Side-chain changes in a nanobody against a Pseudomonas DUF7683 protein

An aspartate on a loop of the target, a DUF7683 domain-containing protein from Pseudomonas, meets all three binding loops (CDRs) of the starting nanobody. All structures and binding effects here are computed rather than measured, and may be mistaken.

Target, possibly one domain of the protein: MTVFRAGKAPLKFEIHGAPTNSDDAVFETKLPTLTTEMLMPIMDWQSEADAVHSYLLTQEQASAIERLTAIPLPKDLELYISCHC

Starting nanobody: QVQLVESGGGLVQAGGSLRLSCAASRRAPGVNQVAWFRQAPGKEREFVAKIRLSSGYTTYGDSVKGRFTISRDKGKNTVYLQMDSLKPEDTAVYYCAARHFISSDTAAESFSYWGQGTQVTVSS

In silico complex, binder last:
Amino acid sequence: MTVFRAGKAPLKFEIHGAPTNSDDAVFETKLPTLTTEMLMPIMDWQSEADAVHSYLLTQEQASAIERLTAIPLPKDLELYISCHC
Amino acid sequence: QVQLVESGGGLVQAGGSLRLSCAASRRAPGVNQVAWFRQAPGKEREFVAKIRLSSGYTTYGDSVKGRFTISRDKGKNTVYLQMDSLKPEDTAVYYCAARHFISSDTAAESFSYWGQGTQVTVSS
């Protein structure tokens, strides 16, 4: 399987949050200081190719991202991290 | 690449039931919504149902609400469509589709991965 990479620019990440009873996001934040290298151990990604998908964050993963970024994340939503390539 | 395989189609009399399955041929990291669509001859592809894999939240097309149930089996990467009270107008090829993002959008063009379809025929 060939990994598609978006040009030469580094991946940029964001979190979207949706309630469990709606597919409409009600929370969004960009994470400009967060890099693939920082996320790799938090997300247990095996390679950069994994970073191009959207992932539901566990409570532990969300807490780790809050600590790294100092951006508070809501506790009452399902939070998805993804790249905007 | 994610590959999806539908099964469970067949011939059934009106008022009967069928259960369709959609299995991923590989584990599909980052797939977060799965949907069923259907297409009858000479018609456009119609949204049937979708499910968010994390929460199990579901939505349905108006023509099937109350008769069809979409569900998931977290342990087997399989999504199901239970079809009850079938009518001749439910006759179609049923497709499983998947995408990475969560949205209320039901347009077929918003889904990235597609199965080859399974035929459902409902006789009167």

Numbering is sequential along each chain, with no antibody scheme, and residues are the nanobody's unless assigned to the target. The aspartate, target Asp23, forms salt bridges with Lys50 and Arg52, hydrogen-bonds to Gln33, and lies against Tyr57 and Ile102. Each variant is built on the best design so far, called the parent.

Variant 1. Phenylalanine goes in place of Pro29, a CDR1 residue that grazes target His53 and Tyr55. Incorporating it is predicted to reduce affinity. The new ring rests on target His53, which perhaps fails to repay the loss of proline's rigidity.

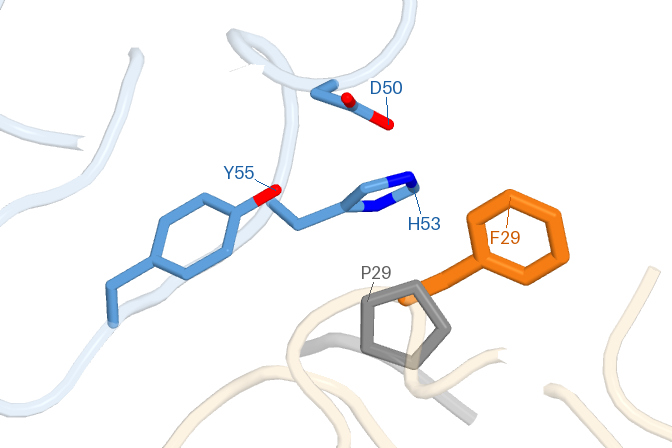
Phenylalanine (orange, new) in place of Pro29 (gray, old), with target Asp50, His53 and Tyr55 (blue). Each close-up shows one of several predicted models, with close polar atoms joined by dashes; the discussion ignores those that don't recur across predictions.

Variant 2. Glutamine stands in place of Lys50, a CDR2 salt-bridge partner of target Asp23. Note on this change: it greatly weakens predicted affinity. The complex cannot be placed reliably, but a neutral amide is probably a poor substitute for a positive charge beside the aspartate.

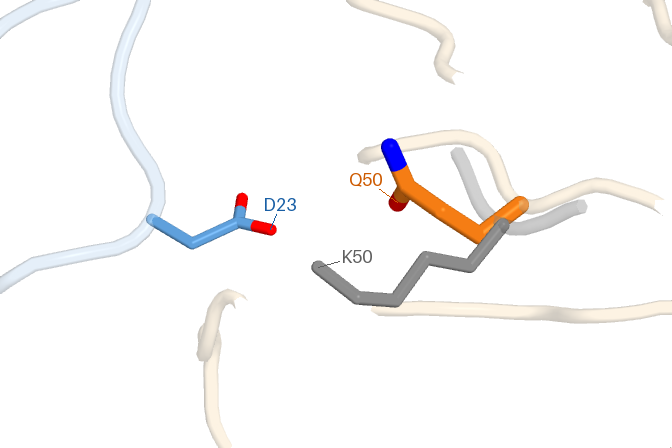
Glutamine in place of Lys50, with target Asp23.

Variant 3. Aspartate goes in place of Tyr57 in CDR2, which lies along target Asn21, Ser22 and Asp23 and hydrogen-bonds to that asparagine's backbone. Computed against the parent, the outcome is negative for binding. The new geometry is uncertain; plausibly the ring is missed and the acidic target loop repels the added charge.

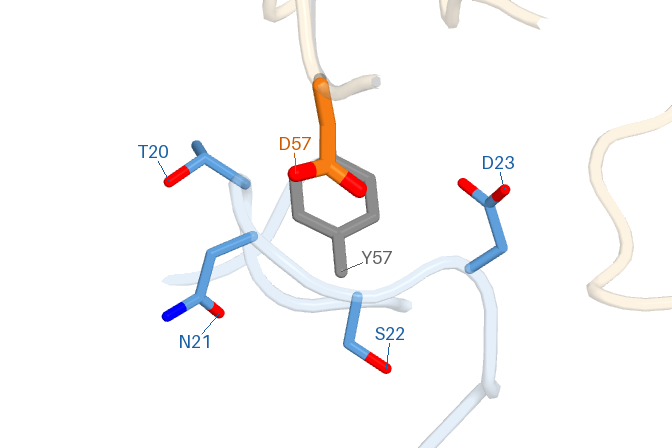
Aspartate in place of Tyr57, with target Thr20 through Asp23.

Variant 4. CDR2 takes threonine in place of Ser55, which touches target Thr20, and tryptophan in place of Tyr57, which covers target Asn21 through Asp23. Per the model, the pair probably lowers affinity. Threonine touches target Thr20 and Glu78, while tryptophan stays on target Asn21 and Ser22 but loses the backbone hydrogen bond and the aspartate contact. Those losses may be responsible, though the changes are not separated.

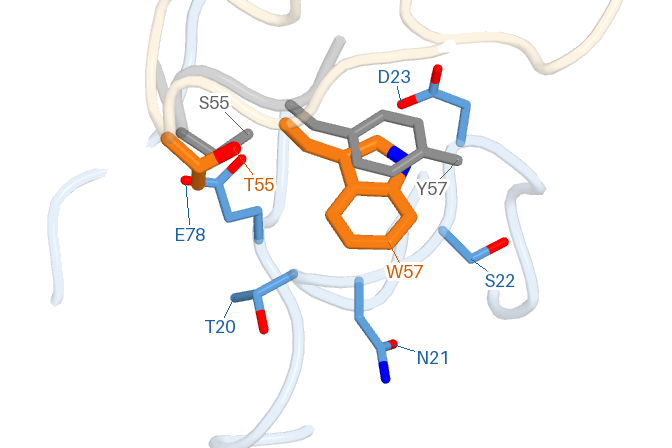
Threonine in place of Ser55 and tryptophan in place of Tyr57, with target Thr20 through Asp23 and Glu78.

Variant 5. Arginine goes in place of Gly30 in CDR1, which brushes target His53, Ser54 and Tyr55. Here is what that does: it lowers predicted affinity. No dependable arrangement emerges, and the loop may need glycine's small size or flexibility.

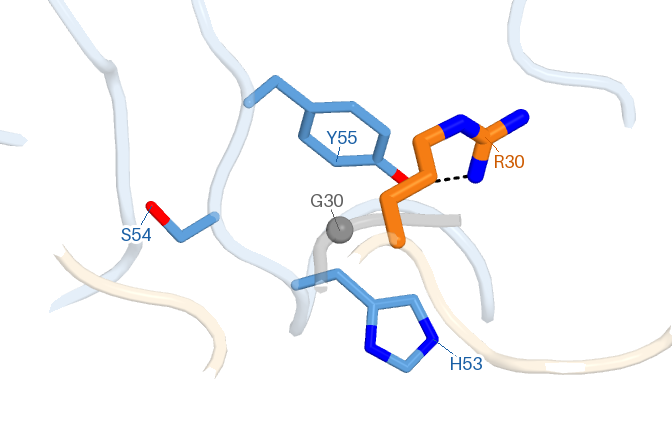
Arginine in place of Gly30, with target His53, Ser54 and Tyr55.

Variant 6. Asparagine stands in place of Ser55, which rests against target Thr20. Incorporating it is expected to boost affinity, and this variant becomes the parent. The longer amide hydrogen-bonds to the backbone of target Thr20, likely securing the edge of that loop.

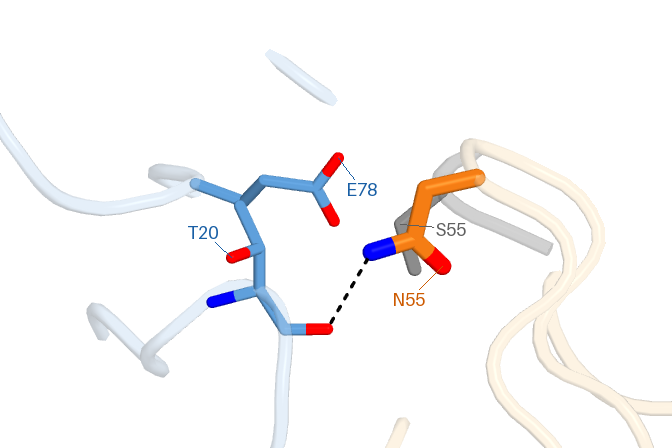
Asparagine in place of Ser55, with target Thr20 and Glu78.

Variant 7. Tyrosine goes in place of Gln33, the CDR1 hydrogen-bond partner of target Asp23. Note on the tyrosine: it sharply weakens modelled affinity. It bonds to and presses against the aspartate, but Ile102 loses its own contact there, suggesting that the ring crowds the site.

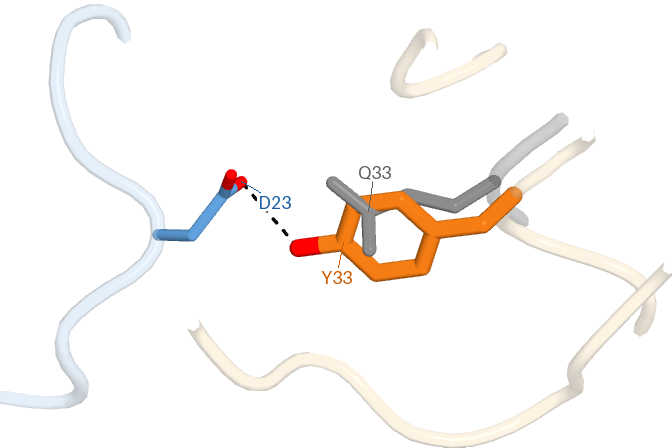
Tyrosine in place of Gln33, with target Asp23.

Variant 8. Glycine goes in place of Arg52 in CDR2, which forms salt bridges with target Asp23 and Glu78 and hydrogen-bonds to the backbone of target Pro19 and Ser22. Against the parent, the computed outcome is strongly negative for binding. The docking is uncertain, presumably because glycine can supply none of these side-chain links.

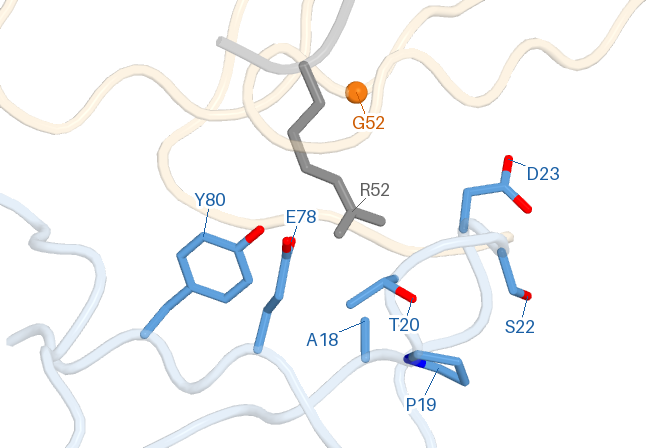
Glycine in place of Arg52, with target Pro19, Ser22, Asp23 and Glu78.

Variant 9. CDR3 takes glycine in place of His100, which leans on target His53. Per the model, this probably boosts affinity, and the change is carried forward. Gly100 only skims target Ser54, so contacts do not explain the gain; removing bulk may let CDR3 settle more comfortably.

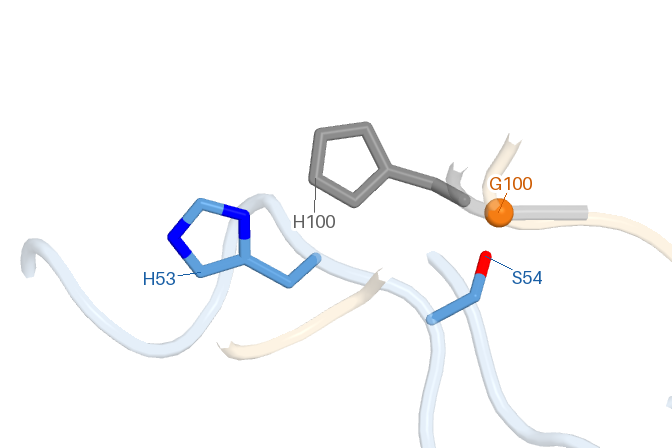
Glycine in place of His100, with target His53 and Ser54.

Variant 10. Threonine stands in place of Asp105, a CDR3 residue without lasting target contact. Here is what it does: predicted affinity stays about level, and the parent is kept. Threonine also finds no steady partner, consistent with a position outside the interface.

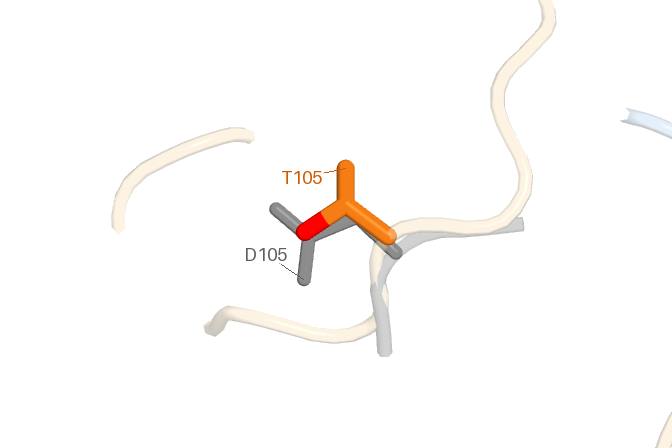
Threonine in place of Asp105, with no target residue near enough to draw.

Variant 11. Phenylalanine goes in place of Gly100, which lightly touches target Ser54. Incorporating it is predicted to reduce affinity severely. The ring makes the same faint contact, and Asn32 gains a hydrogen bond to that serine. Neither explains the drop, which may reflect bulk straining CDR3.

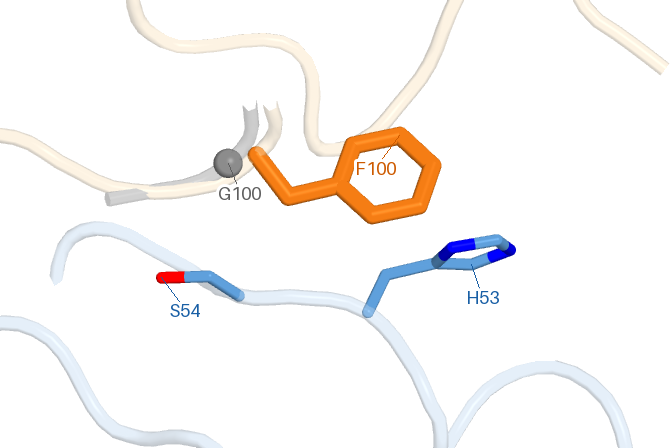
Phenylalanine in place of Gly100, with target His53 and Ser54.

Variant 12. Threonine goes in place of Tyr57, the ring along target Asn21 through Asp23, and leucine in place of Ser103, a CDR3 residue grazing target Asp23. Note on the pair: it greatly weakens computed affinity. No trustworthy placement results. Losing tyrosine would fit variants 3 and 4 as a cause, but leucine may contribute.

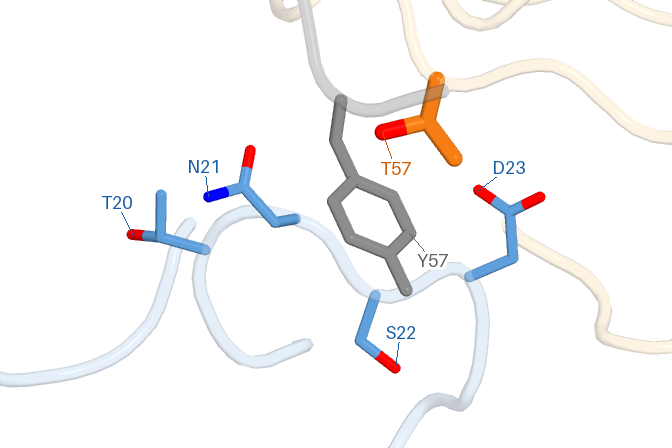
Threonine in place of Tyr57, with target Thr20 through Asp23.

Variant 13. Valine goes in place of Arg52, which bridges target Asp23 and Glu78, and lysine in place of the nanobody's Ser54, which hydrogen-bonds to target Glu78 and Tyr80. Computed against the parent, the outcome is heavily negative for binding. The contacts are unresolved, but a positive charge elsewhere in CDR2 apparently cannot stand in for the arginine.

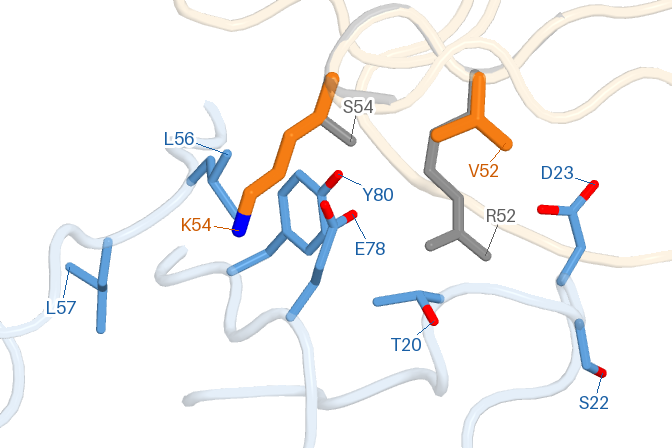
Valine in place of Arg52 and lysine in place of Ser54, laid onto the parent's pose, with target Asp23, Glu78 and Tyr80.

Variant 14. Threonine stands in place of the nanobody's Ser54, the partner of target Glu78 and Tyr80. Per the model, it probably lowers affinity. It keeps the bond to target Tyr80 and touches target Leu56, but loses the bond to target Glu78. The extra methyl may turn the hydroxyl out of line.

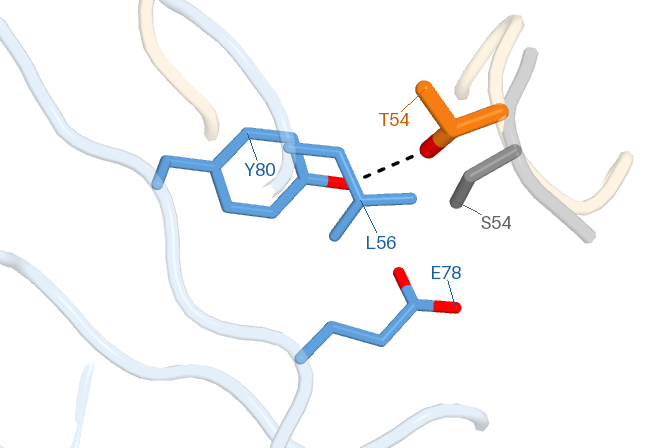
Threonine in place of Ser54, with target Leu56, Glu78 and Tyr80.

Variant 15. CDR3 takes alanine in place of Phe101 and leucine in place of Tyr113; neither ring steadily contacts the target. Here is what the pair does: it raises predicted affinity, and both changes enter the parent. The new residues make no lasting contact either. An effect on loop shape is possible, and neither change can be credited alone.

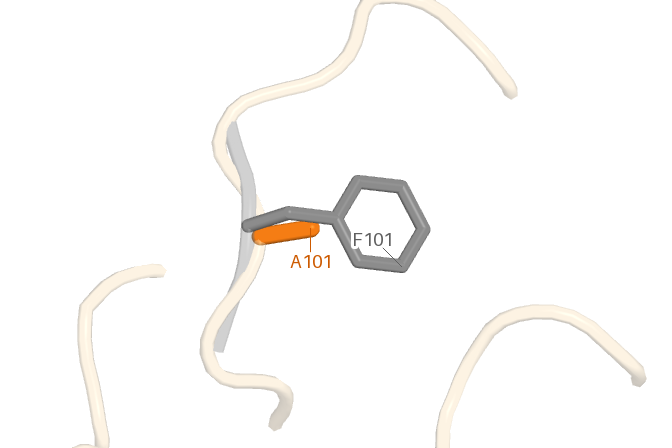
Alanine in place of Phe101, with no target residue near enough to draw.

Variant 16. Serine goes in place of Arg52, which ties the target's aspartate loop to target Glu78 on a strand. Incorporating it is expected to reduce affinity steeply. The binding geometry is doubtful, and serine likely lacks both the reach and the charge to join the two acids.

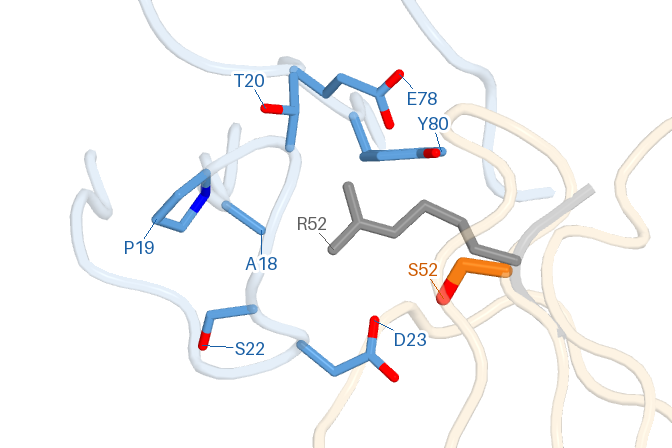
Serine in place of Arg52, laid onto the parent's pose, with target Pro19, Ser22, Asp23 and Glu78.

Variant 17. Tyrosine stands in place of Gly100, which skims target Ser54. Note on this change: it weakens predicted affinity by a wide margin. Contact with that serine remains marginal. As histidine and phenylalanine also trail glycine, the loop seems to accommodate rings poorly here.

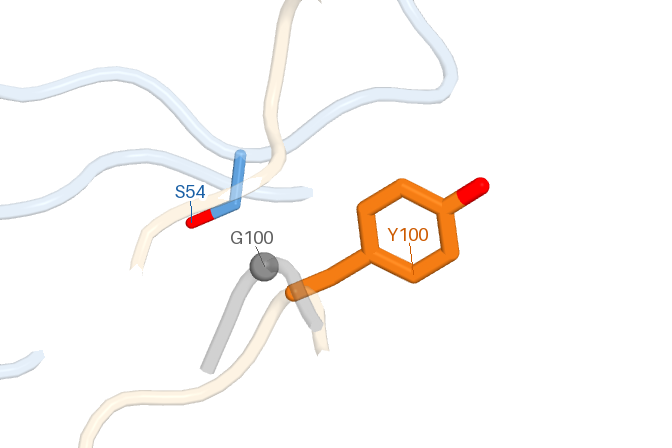
Tyrosine in place of Gly100, with target Ser54.

Variant 18. Glycine in place of Arg52 returns on the current parent, removing the side chain that holds target Pro19, Ser22, Asp23 and Glu78. The computed outcome is again strongly negative for binding. Glycine has no steady contact, and Gln33, Ser54 and Tyr57 lose their hydrogen bonds to target Asp23, Tyr80 and Asn21, respectively. Asn55 gains contacts with target Thr20 and Ser22, and Thr59 bonds to target Asp23, without making up the loss. Arginine appears to organize its neighbours too.

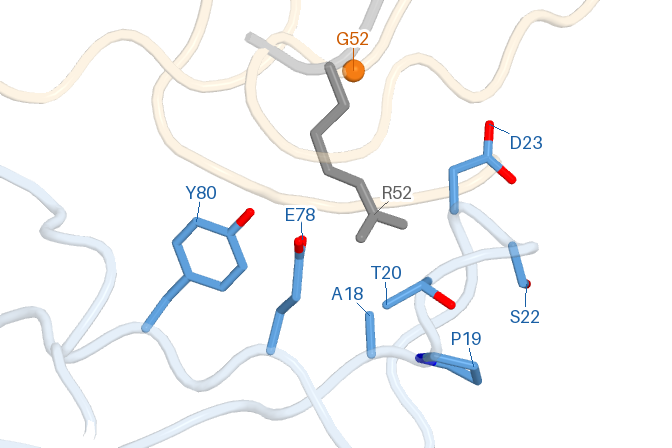
Glycine in place of Arg52, with target Pro19, Ser22, Asp23, Glu78 and Tyr80.

Variant 19. Glycine goes in place of the nanobody's Ser54, bonded to target Glu78 and Tyr80, and asparagine in place of Ser104 in CDR3. Ser104 touches target Asp23, bonds to it backbone to backbone, and hydrogen-bonds to target Asp24. Per the model, the pair probably lowers affinity greatly. Glycine loses both bonds, while asparagine keeps all but the backbone bond. Either loss could matter.

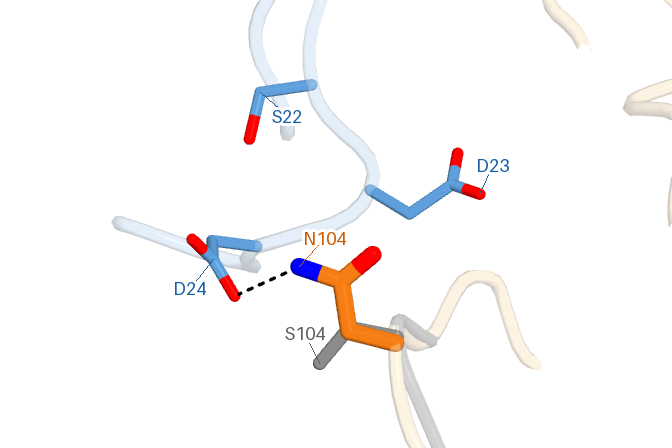
Asparagine in place of Ser104, with target Ser22, Asp23 and Asp24.

The best design is variant 15, predicted to bind far better than the start. It carries asparagine in place of Ser55, glycine in place of His100, alanine in place of Phe101 and leucine in place of Tyr113, and its interface is modelled with confidence.

Final nanobody: QVQLVESGGGLVQAGGSLRLSCAASRRAPGVNQVAWFRQAPGKEREFVAKIRLSNGYTTYGDSVKGRFTISRDKGKNTVYLQMDSLKPEDTAVYYCAARGAISSDTAAESFSLWGQGTQVTVSS

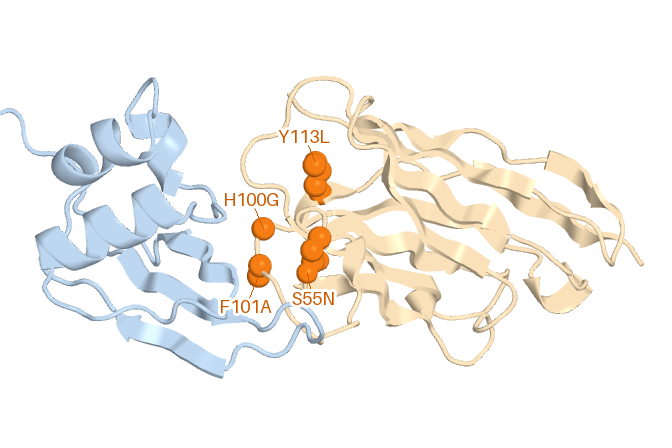
The final complex, with the target pale blue, the nanobody pale orange and the changed side chains as orange spheres.

The predictions favor a binder that meets this acidic site with well-placed positive charge: Arg52 spanning target Asp23 and Glu78, and Lys50 beside the same aspartate. Around them, they favor polar groups that fit closely, with Gln33 at target Asp23, the nanobody's Ser54 between target Glu78 and Tyr80, and Asn55 and Tyr57 bonding to the target loop's backbone. Pro29, Asn32, Ile102 and Ser104 complete the modelled interface, though the last three are never changed in isolation.

In CDR3 the predictions favor less bulk, with glycine at 100 and the pair Ala101 and Leu113. They argue against removing either positive charge, placing rings at 33 or 100, enlarging 29 or 30, and trading a hydrogen bond for extra surface contact.